# Designing an antibody Fv against UPF0250 protein HMPREF9465_00657

Target sequence, from Betaproteobacteria: MNDNSKPQPDDLTPVMVFPMLNFPIKIMGLNQPEFPVAISELASGHFADFDKGTMTTALSKTGKYLALSIMVNAQSQEQLDNFYRALTAHPMVKVAL

Starting Fv, numbered sequentially along each chain: VH: QVQLVQSGAEVKKPGASVKVSCKASGYTSTHYSIHWVRQAPGQGLEWIGEFILNILIANYNEKFKSKATMTVDTSTNTAYMELSSLRSEDTAVYYCASLVRNDGAALLGYWGQGTLVTVSS VL: DIQMTQSPSSLSASVGDRVTITCSASSSDGFFYWYQQKPGKAPKLLIYDDTVLESGVPSRFSGSGSGTDYTFTISSLQPEDIATYYCQQYIIGDSTFGQGTKVEIK

A model of the two together, with the target as the first chain:
Amino acid sequence: MNDNSKPQPDDLTPVMVFPMLNFPIKIMGLNQPEFPVAISELASGHFADFDKGTMTTALSKTGKYLALSIMVNAQSQEQLDNFYRALTAHPMVKVAL
Amino acid sequence: QVQLVQSGAEVKKPGASVKVSCKASGYTSTHYSIHWVRQAPGQGLEWIGEFILNILIANYNEKFKSKATMTVDTSTNTAYMELSSLRSEDTAVYYCASLVRNDGAALLGYWGQGTLVTVSS
Amino acid sequence: DIQMTQSPSSLSASVGDRVTITCSASSSDGFFYWYQQKPGKAPKLLIYDDTVLESGVPSRFSGSGSGTDYTFTISSLQPEDIATYYCQQYIIGDSTFGQGTKVEIK
Repeated sequence: MNDNSKPQPDDLTPVMVFPMLNFPIKIMGLNQPEFPVAISELASGHFADFDKGTMTTALSKTGKYLALSIMVNAQSQEQLDNFYRALTAHPMVKVAL
Repeated sequence: QVQLVQSGAEVKKPGASVKVSCKASGYTSTHYSIHWVRQAPGQGLEWIGEFILNILIANYNEKFKSKATMTVDTSTNTAYMELSSLRSEDTAVYYCASLVRNDGAALLGYWGQGTLVTVSS
Repeated sequence: DIQMTQSPSSLSASVGDRVTITCSASSSDGFFYWYQQKPGKAPKLLIYDDTVLESGVPSRFSGSGSGTDYTFTISSLQPEDIATYYCQQYIIGDSTFGQGTKVEIK
């Protein structure tokens, strides 16, 4: 019953299976040296085994924005939701995908 | 090629519901979001909300929180928006659009063709 | 909650004229986009990342500005530029379009 293609609200809401290892999250903010540090610290607070070495960075074409990629080991939907809520509330975070 | 193809036009009576679909194709990852935007006849664009595929979270414009419900079927790569308790003021073209991260840029550049929803007695 | 004020609401100009459209936002921290919309069509992205032209967009289109004030310019208006133009600011969880500027040839 993993294929819930029937058009019902409950069946159309994706269900994630945990633990999710090496789960990639992409984050964007202004290009400032505090931004990667802040995101690394935030991730460490939400994921006890977060590896700062998974973070990669890229600049936007104008150099105004930094695009970060991190990998986390997520144990539950609640853990991911809490991290996403923290990202959304963070003044340096402009996009999270 | 990234493409968004929407379901066809709908005519509904006040008080009914409608579910608009947006089939996405051509993506190479789940790091994108599907946005819903409406445009009433002769009016501007209004942002309804976004669904972030990678983490399966919806964010709504406060104006539309009690009106719209966004979902996704990942097995078919199809996004849905259901509008409830339809009123004549809900008559509009409804677009889906996608935001992708590409080379450090956030591009909100792929749009569906729009779905006209008409609410009339 | 982002508020956007776009002006003018409409303008009429001759082929070859410089056209300028402005957007002012209540917040300075979002990504800015400019769109062209022709009747019966979906909006087409012209400018993203505040000032960067999307691939295939003619160089007569440009965007400038920072903070809360942004300007969209058509350096030499062409007949095919007749459309309504919209700005948009986006931050995760919150987005707003400007009211639109209808551009016509006189």

No experiment stands behind these structures or outcomes; all are computed predictions.

## Trial 1

Mutating heavy-chain Leu56 to Gln and light-chain Ile91 to Val leaves predicted affinity about the same. Gln56 keeps leucine's contact with target Met16 but loses Pro14, and the shorter Val91 only grazes target Lys94. Both reductions in packing seem tolerable. The starting design remains the current lead.

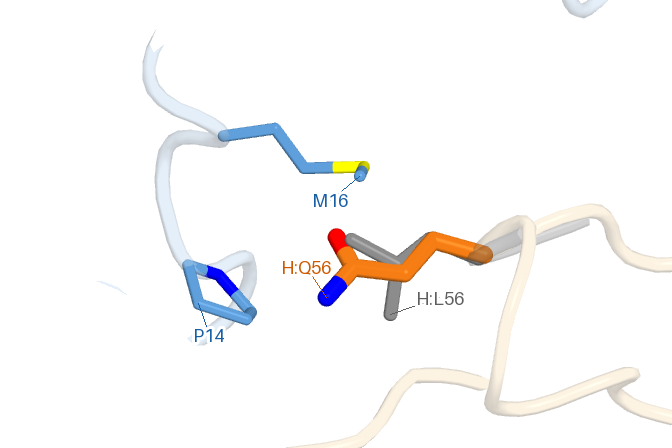
Heavy-chain Leu56 to Gln near target Pro14 and Met16, with the old side chain gray, the new one orange and target residues blue. Dashes in these pictures mark polar contacts in a single prediction; the text follows the consensus of the predictions, so the two can differ.

## Trial 2

Heavy-chain Ser33 to Gly with Leu99 to Tyr is strongly disfavored by the calculation. Leu99 lies against target Leu97, which Ser33 just brushes; neither replacement holds a steady contact, and the pose shifts. Tyrosine may fit poorly, or glycine may loosen its loop. Both are dropped.

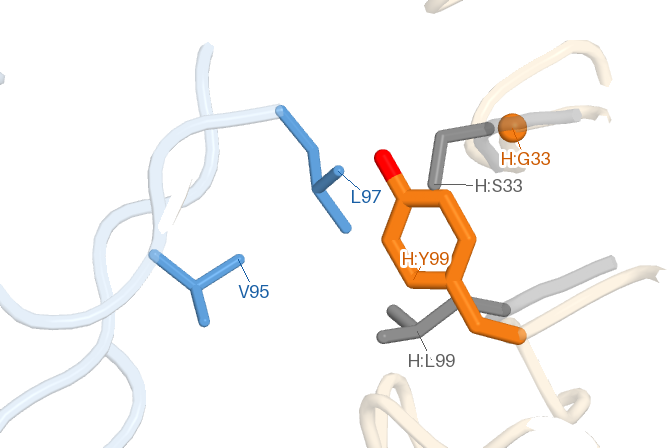
Heavy-chain Leu99 to Tyr and Ser33 to Gly, with target Val95 and Leu97.

## Trial 3

Predicted affinity is lower with heavy-chain Leu56 to Tyr and Leu99 to Met. Tyr56 gives up target Pro14 and Met16, while Met99 scarcely reaches target Leu97. Weakening two hydrophobic contacts at once plausibly explains the result, and the current lead stands.

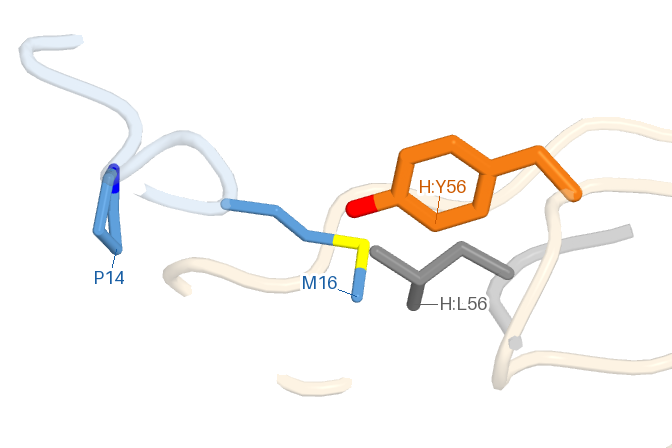
Heavy-chain Leu56 to Tyr, with target Pro14 and Met16.

## Trial 4

Heavy-chain Asn54 to Gln with Ala106 to Leu is expected to reduce affinity sharply. Gln54 preserves the hydrogen bond to the target Pro24 backbone but loses Leu97. Leu106 extends alanine's contact with target Met28 to Val95 and Leu97, yet the pose shifts and heavy-chain His31 leaves target Pro24 and Lys26. The added bulk may displace the antibody. The pair is discarded.

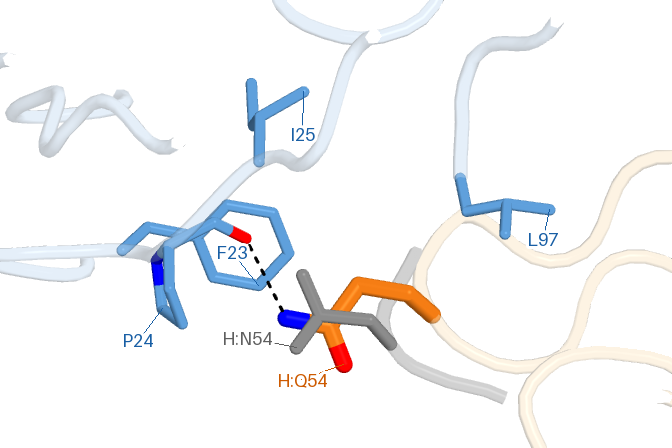
Heavy-chain Asn54 to Gln, with target Phe23, Pro24, Ile25 and Leu97.

## Trial 5

Heavy-chain Gly104 to Glu makes little difference to predicted affinity and is not retained. Like glycine, glutamate only skims target Met28, Leu59 and Ser60. It approaches target Lys61 but forms no salt bridge, so its charge apparently goes unused.

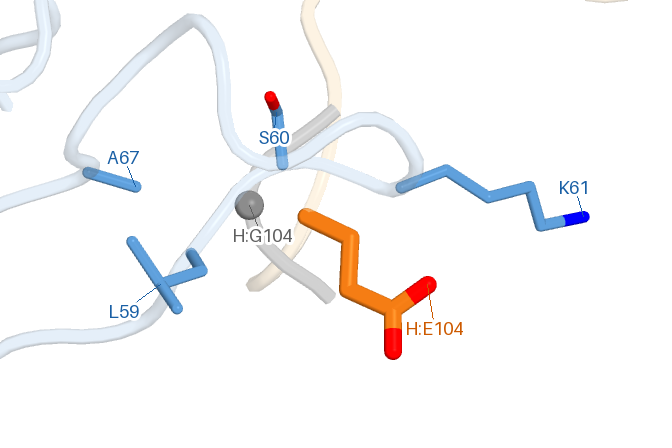
Heavy-chain Gly104 to Glu, with target Leu59, Ser60, Lys61 and Ala67.

## Trial 6

The calculation strongly disfavors heavy-chain Gly104 to Phe with light-chain Asp49 to Thr. Originally, Gly104 lies near target Leu59 and Ser60, and Asp49 rests against target Tyr65. The variant cannot be placed reliably on the target, so contacts cannot explain the outcome. The current lead is unchanged.

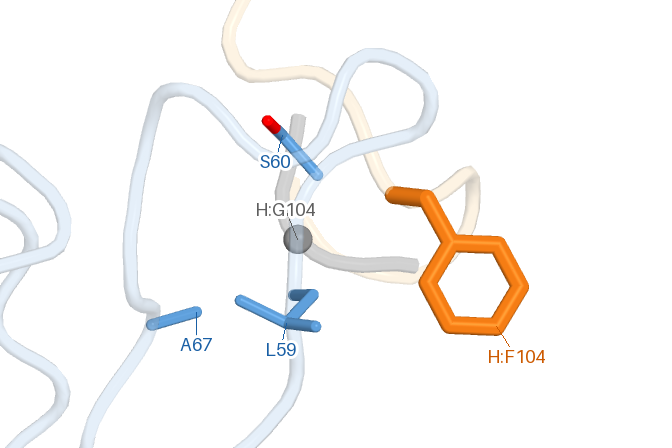
Heavy-chain Gly104 to Phe, laid onto the earlier design's pose, with target Leu59, Ser60 and Ala67.

## Trial 7

With heavy-chain Asn54 to Gln and light-chain Gly30 to Val, predicted affinity is higher. Gln54 retains asparagine's packing against target Phe23 and Leu97 and its bond to the Pro24 backbone. Light-chain position 30, previously just brushing target Tyr65, now hydrogen-bonds to it through the backbone. Neighboring Asp29 loses its salt bridge to target Lys94 but gains contact with target Leu30.

Valine may restrict a flexible loop to a useful shape, although neither mutation is tested alone. Both enter the current lead.

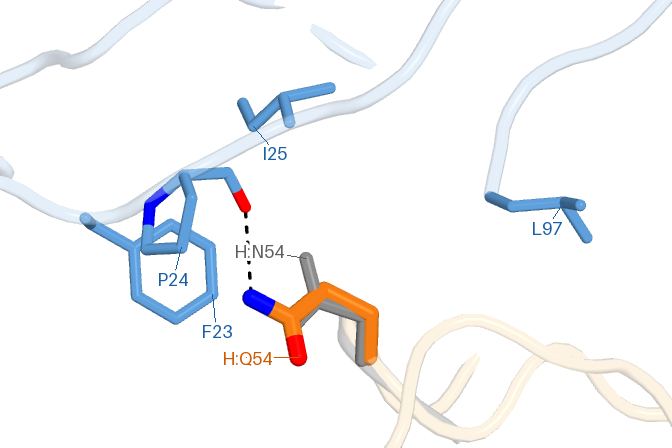
Heavy-chain Asn54 to Gln, with target Phe23, Pro24, Ile25 and Leu97.

## Trial 8

Light-chain Asp49 to Tyr lowers predicted affinity greatly. In the current lead, Asp49 hydrogen-bonds to the target Ser60 and Thr62 side chains and the Lys61 and Thr62 backbone. Tyrosine packs against target Ser60 and Tyr65 but makes none of those bonds. A compact carboxylate seems suited to gathering this loop's hydrogen-bond donors, and Asp49 stays.

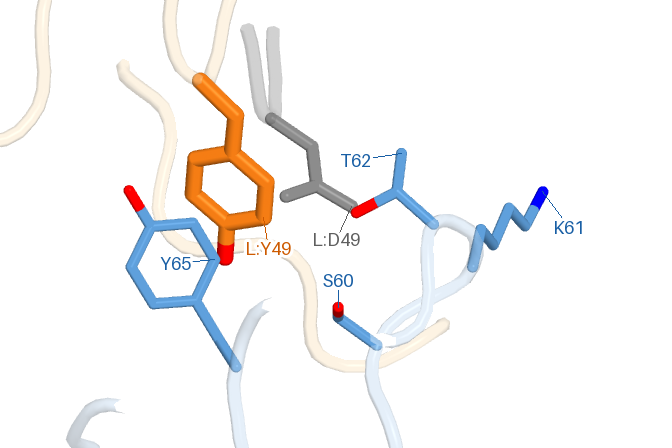
Light-chain Asp49 to Tyr, with target Ser60, Lys61, Thr62 and Tyr65.

## Trial 9

Heavy-chain Gly104 to Met with Ala105 to Val is disfavored by the calculation. Met104 trades glycine's several light contacts for a glancing one with target Lys61. Val105 settles against target Met28, but heavy-chain Ala106 loses that contact, suggesting that packing is merely redistributed. Neither mutation is kept.

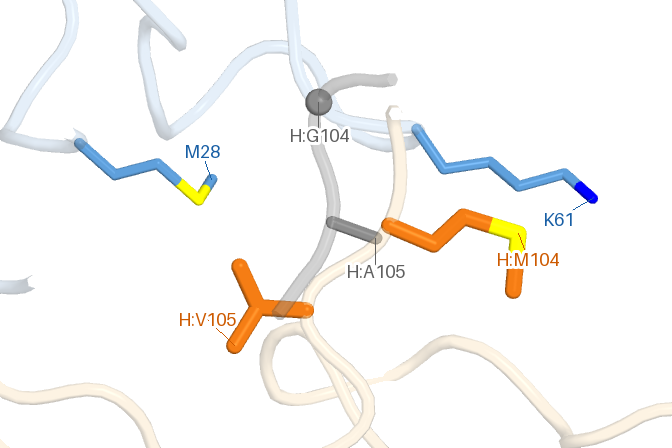
Heavy-chain Gly104 to Met and Ala105 to Val, with target Met28 and Lys61 and the old binder laid onto the new pose.

## Trial 10

Predicted affinity holds steady with heavy-chain Ile57 to Leu and light-chain Val52 to Ile. Leu57 covers target Tyr84 as isoleucine does, and Ile52 adds target Thr62 to the existing Lys61 contact. Hydrogen bonds to target Tyr84 and Tyr65 disappear elsewhere, perhaps offsetting any gain. The current lead stays.

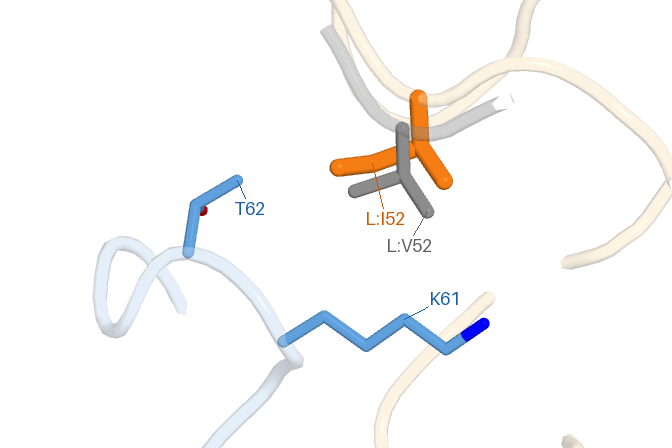
Light-chain Val52 to Ile, with target Lys61 and Thr62.

## Trial 11

Mutating heavy-chain Asp103 to Phe and Gly104 to Tyr is expected to reduce affinity. The rings pack against target Ala58 and Lys61, respectively, where the original residues make only faint contacts. However, heavy-chain Leu99 and Ala106 lose target Leu97 and Met28, suggesting that the loop accommodates the rings at the expense of existing packing. The pair is set aside.

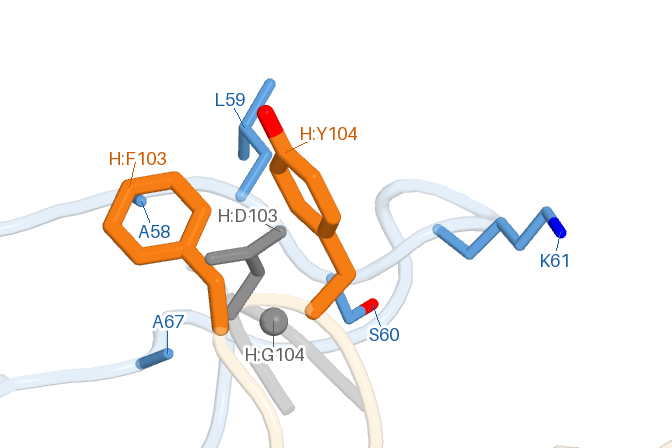
Heavy-chain Gly104 to Tyr and Asp103 to Phe, with target Ala58, Leu59, Ser60, Lys61 and Ala67.

## Trial 12

Heavy-chain His31 to Asn with Arg101 to Leu is favored by the calculation. Asn31 keeps histidine's hydrogen bond to the target Leu97 backbone and adds one to the Pro24 backbone. Arg101 bonds to target Ile27, Leu68 and Ser69, but places a positive charge beside target Lys26. Leu101 gives up those bonds and packs against target Lys26, Met28 and Leu97.

Relief of repulsion and better backbone bonding could both contribute. The two mutations join the current lead together.

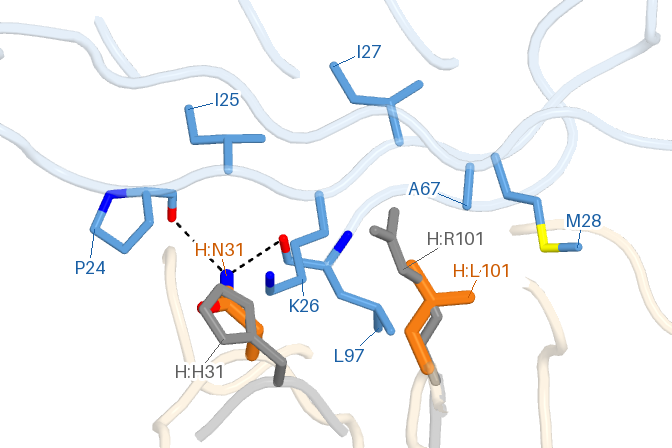
Heavy-chain Arg101 to Leu and His31 to Asn, with target residues including Pro24, Lys26, Met28 and Leu97.

## Trial 13

Heavy-chain Ile57 to Arg is expected to enhance affinity. Isoleucine packs against target Tyr84, whereas arginine reaches target Met1 and Gln77 and forms a salt bridge with Asp81. Since leucine brought no evident gain in trial 10, length and positive charge probably matter here, outweighing lost contacts with Tyr84. Arg57 is carried forward.

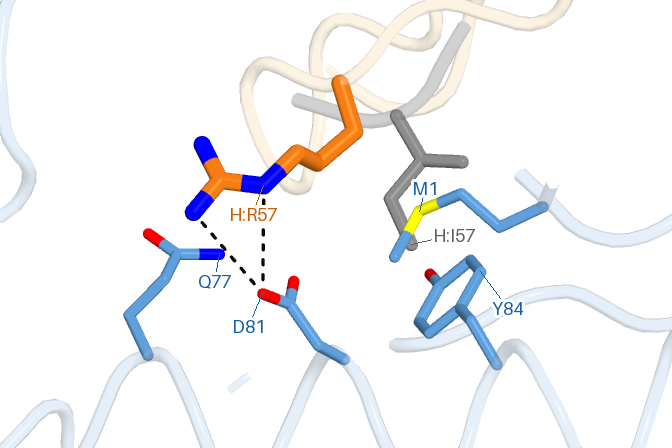
Heavy-chain Ile57 to Arg, with target Met1, Gln77, Asp81 and Tyr84.

## Trial 14

Light-chain Thr51 to Met leaves predicted affinity essentially unchanged. Methionine turns a faint contact with target Thr62 into steady packing, but light-chain Asp29 loses a backbone hydrogen bond to target Lys94. The changes may cancel, and Thr51 stays.

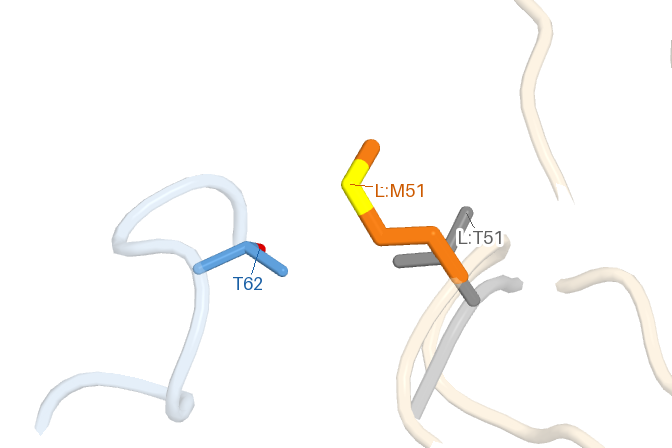
Light-chain Thr51 to Met, with target Thr62.

## Trial 15

The calculation is indifferent to heavy-chain Leu99 to His with Ala106 to Val. His99 largely loses leucine's contact with target Leu97, while Val106 packs against target Met28 and Val95, reaching further than alanine. One may compensate for the other. Neither is adopted.

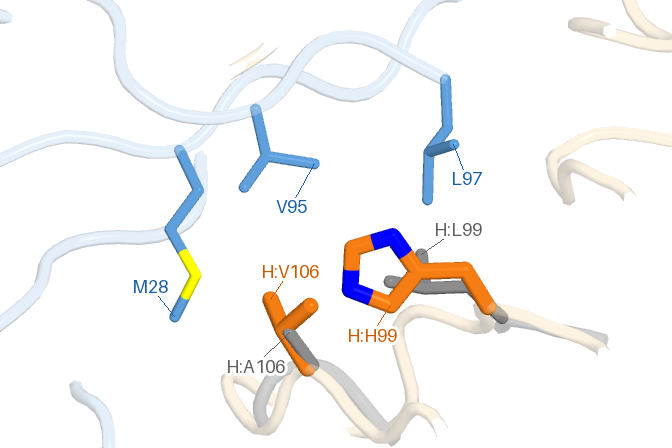
Heavy-chain Ala106 to Val and Leu99 to His, with target Met28, Val95 and Leu97.

## Trial 16

Heavy-chain Leu56 to Trp with Ala106 to Tyr gives lower predicted affinity. Trp56 exchanges target Pro14 and Met16 for Val15. Tyr106 reaches target Met28, Val95 and Leu97, and the pose shifts, as it does with Leu106 in trial 4. Position 106 may have room for valine but little more, though Trp56 could share responsibility. The current lead stands.

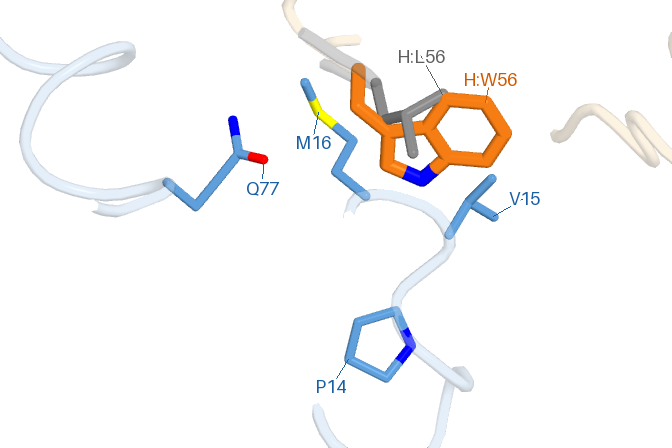
Heavy-chain Leu56 to Trp, with target Pro14, Val15, Met16 and Gln77.

## Trial 17

Predicted affinity is about level after heavy-chain Ile55 to Tyr and light-chain Asp50 to Gln. Tyr55 retains target Tyr84 but loses Met1, Leu80 and a backbone hydrogen bond to Gln77. Gln50 gives up the salt bridge to target Lys64. The contacts do not explain why these losses cost so little, and the pair is not kept.

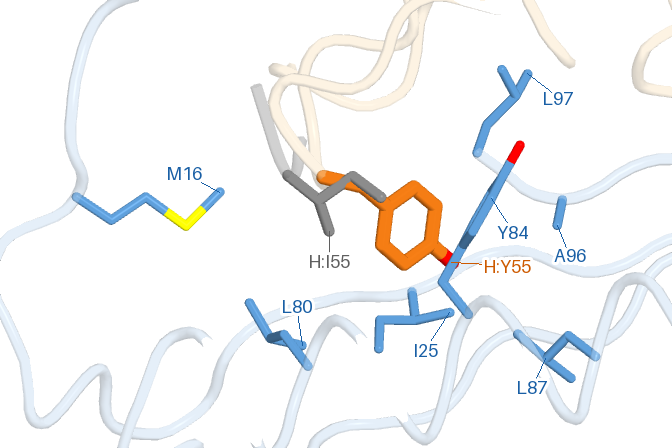
Heavy-chain Ile55 to Tyr, with target residues including Leu80, Tyr84 and Leu97.

## What the target asks of a binder

The best design comes from trial 13, with a confidently modelled interface and much higher predicted affinity than the start. It carries heavy-chain His31 to Asn, Asn54 to Gln, Ile57 to Arg and Arg101 to Leu, plus light-chain Gly30 to Val.

Final sequence: VH: QVQLVQSGAEVKKPGASVKVSCKASGYTSTNYSIHWVRQAPGQGLEWIGEFILQILRANYNEKFKSKATMTVDTSTNTAYMELSSLRSEDTAVYYCASLVLNDGAALLGYWGQGTLVTVSS VL: DIQMTQSPSSLSASVGDRVTITCSASSSDVFFYWYQQKPGKAPKLLIYDDTVLESGVPSRFSGSGSGTDYTFTISSLQPEDIATYYCQQYIIGDSTFGQGTKVEIK

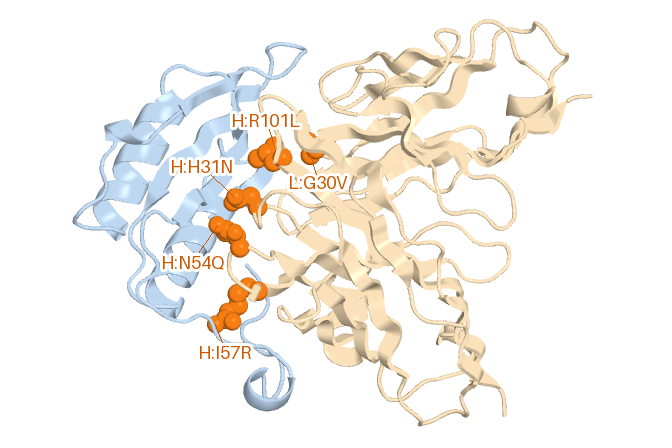
The final complex, with the target pale blue, the binder pale orange and side chains that differ from the start as orange spheres.

The predictions favor hydrophobic cover for the target's strands: heavy-chain Leu99 and Leu101 on Leu97, and light-chain Phe31 and Ile92 around Met28 and Lys94 to Ala96, although those two light-chain positions are never varied. Amides at heavy-chain 31 and 54 bond to the exposed target backbone at Pro24, and light-chain Val30 accompanies a gain near target Tyr65.

Single mutations give the clearest guidance: a long, positive side chain at heavy-chain 57 for target Asp81, and a small acidic one at light-chain 49 for the target's Ser60 to Thr62 loop.

On the weaker evidence of paired mutations, the predictions favor avoiding positive charge beside target Lys26, aromatic rings at heavy-chain 56, large hydrophobic residues at heavy-chain 104, and anything bigger than valine at heavy-chain 106. Extra packing is a poor trade when it displaces the contacts already in place.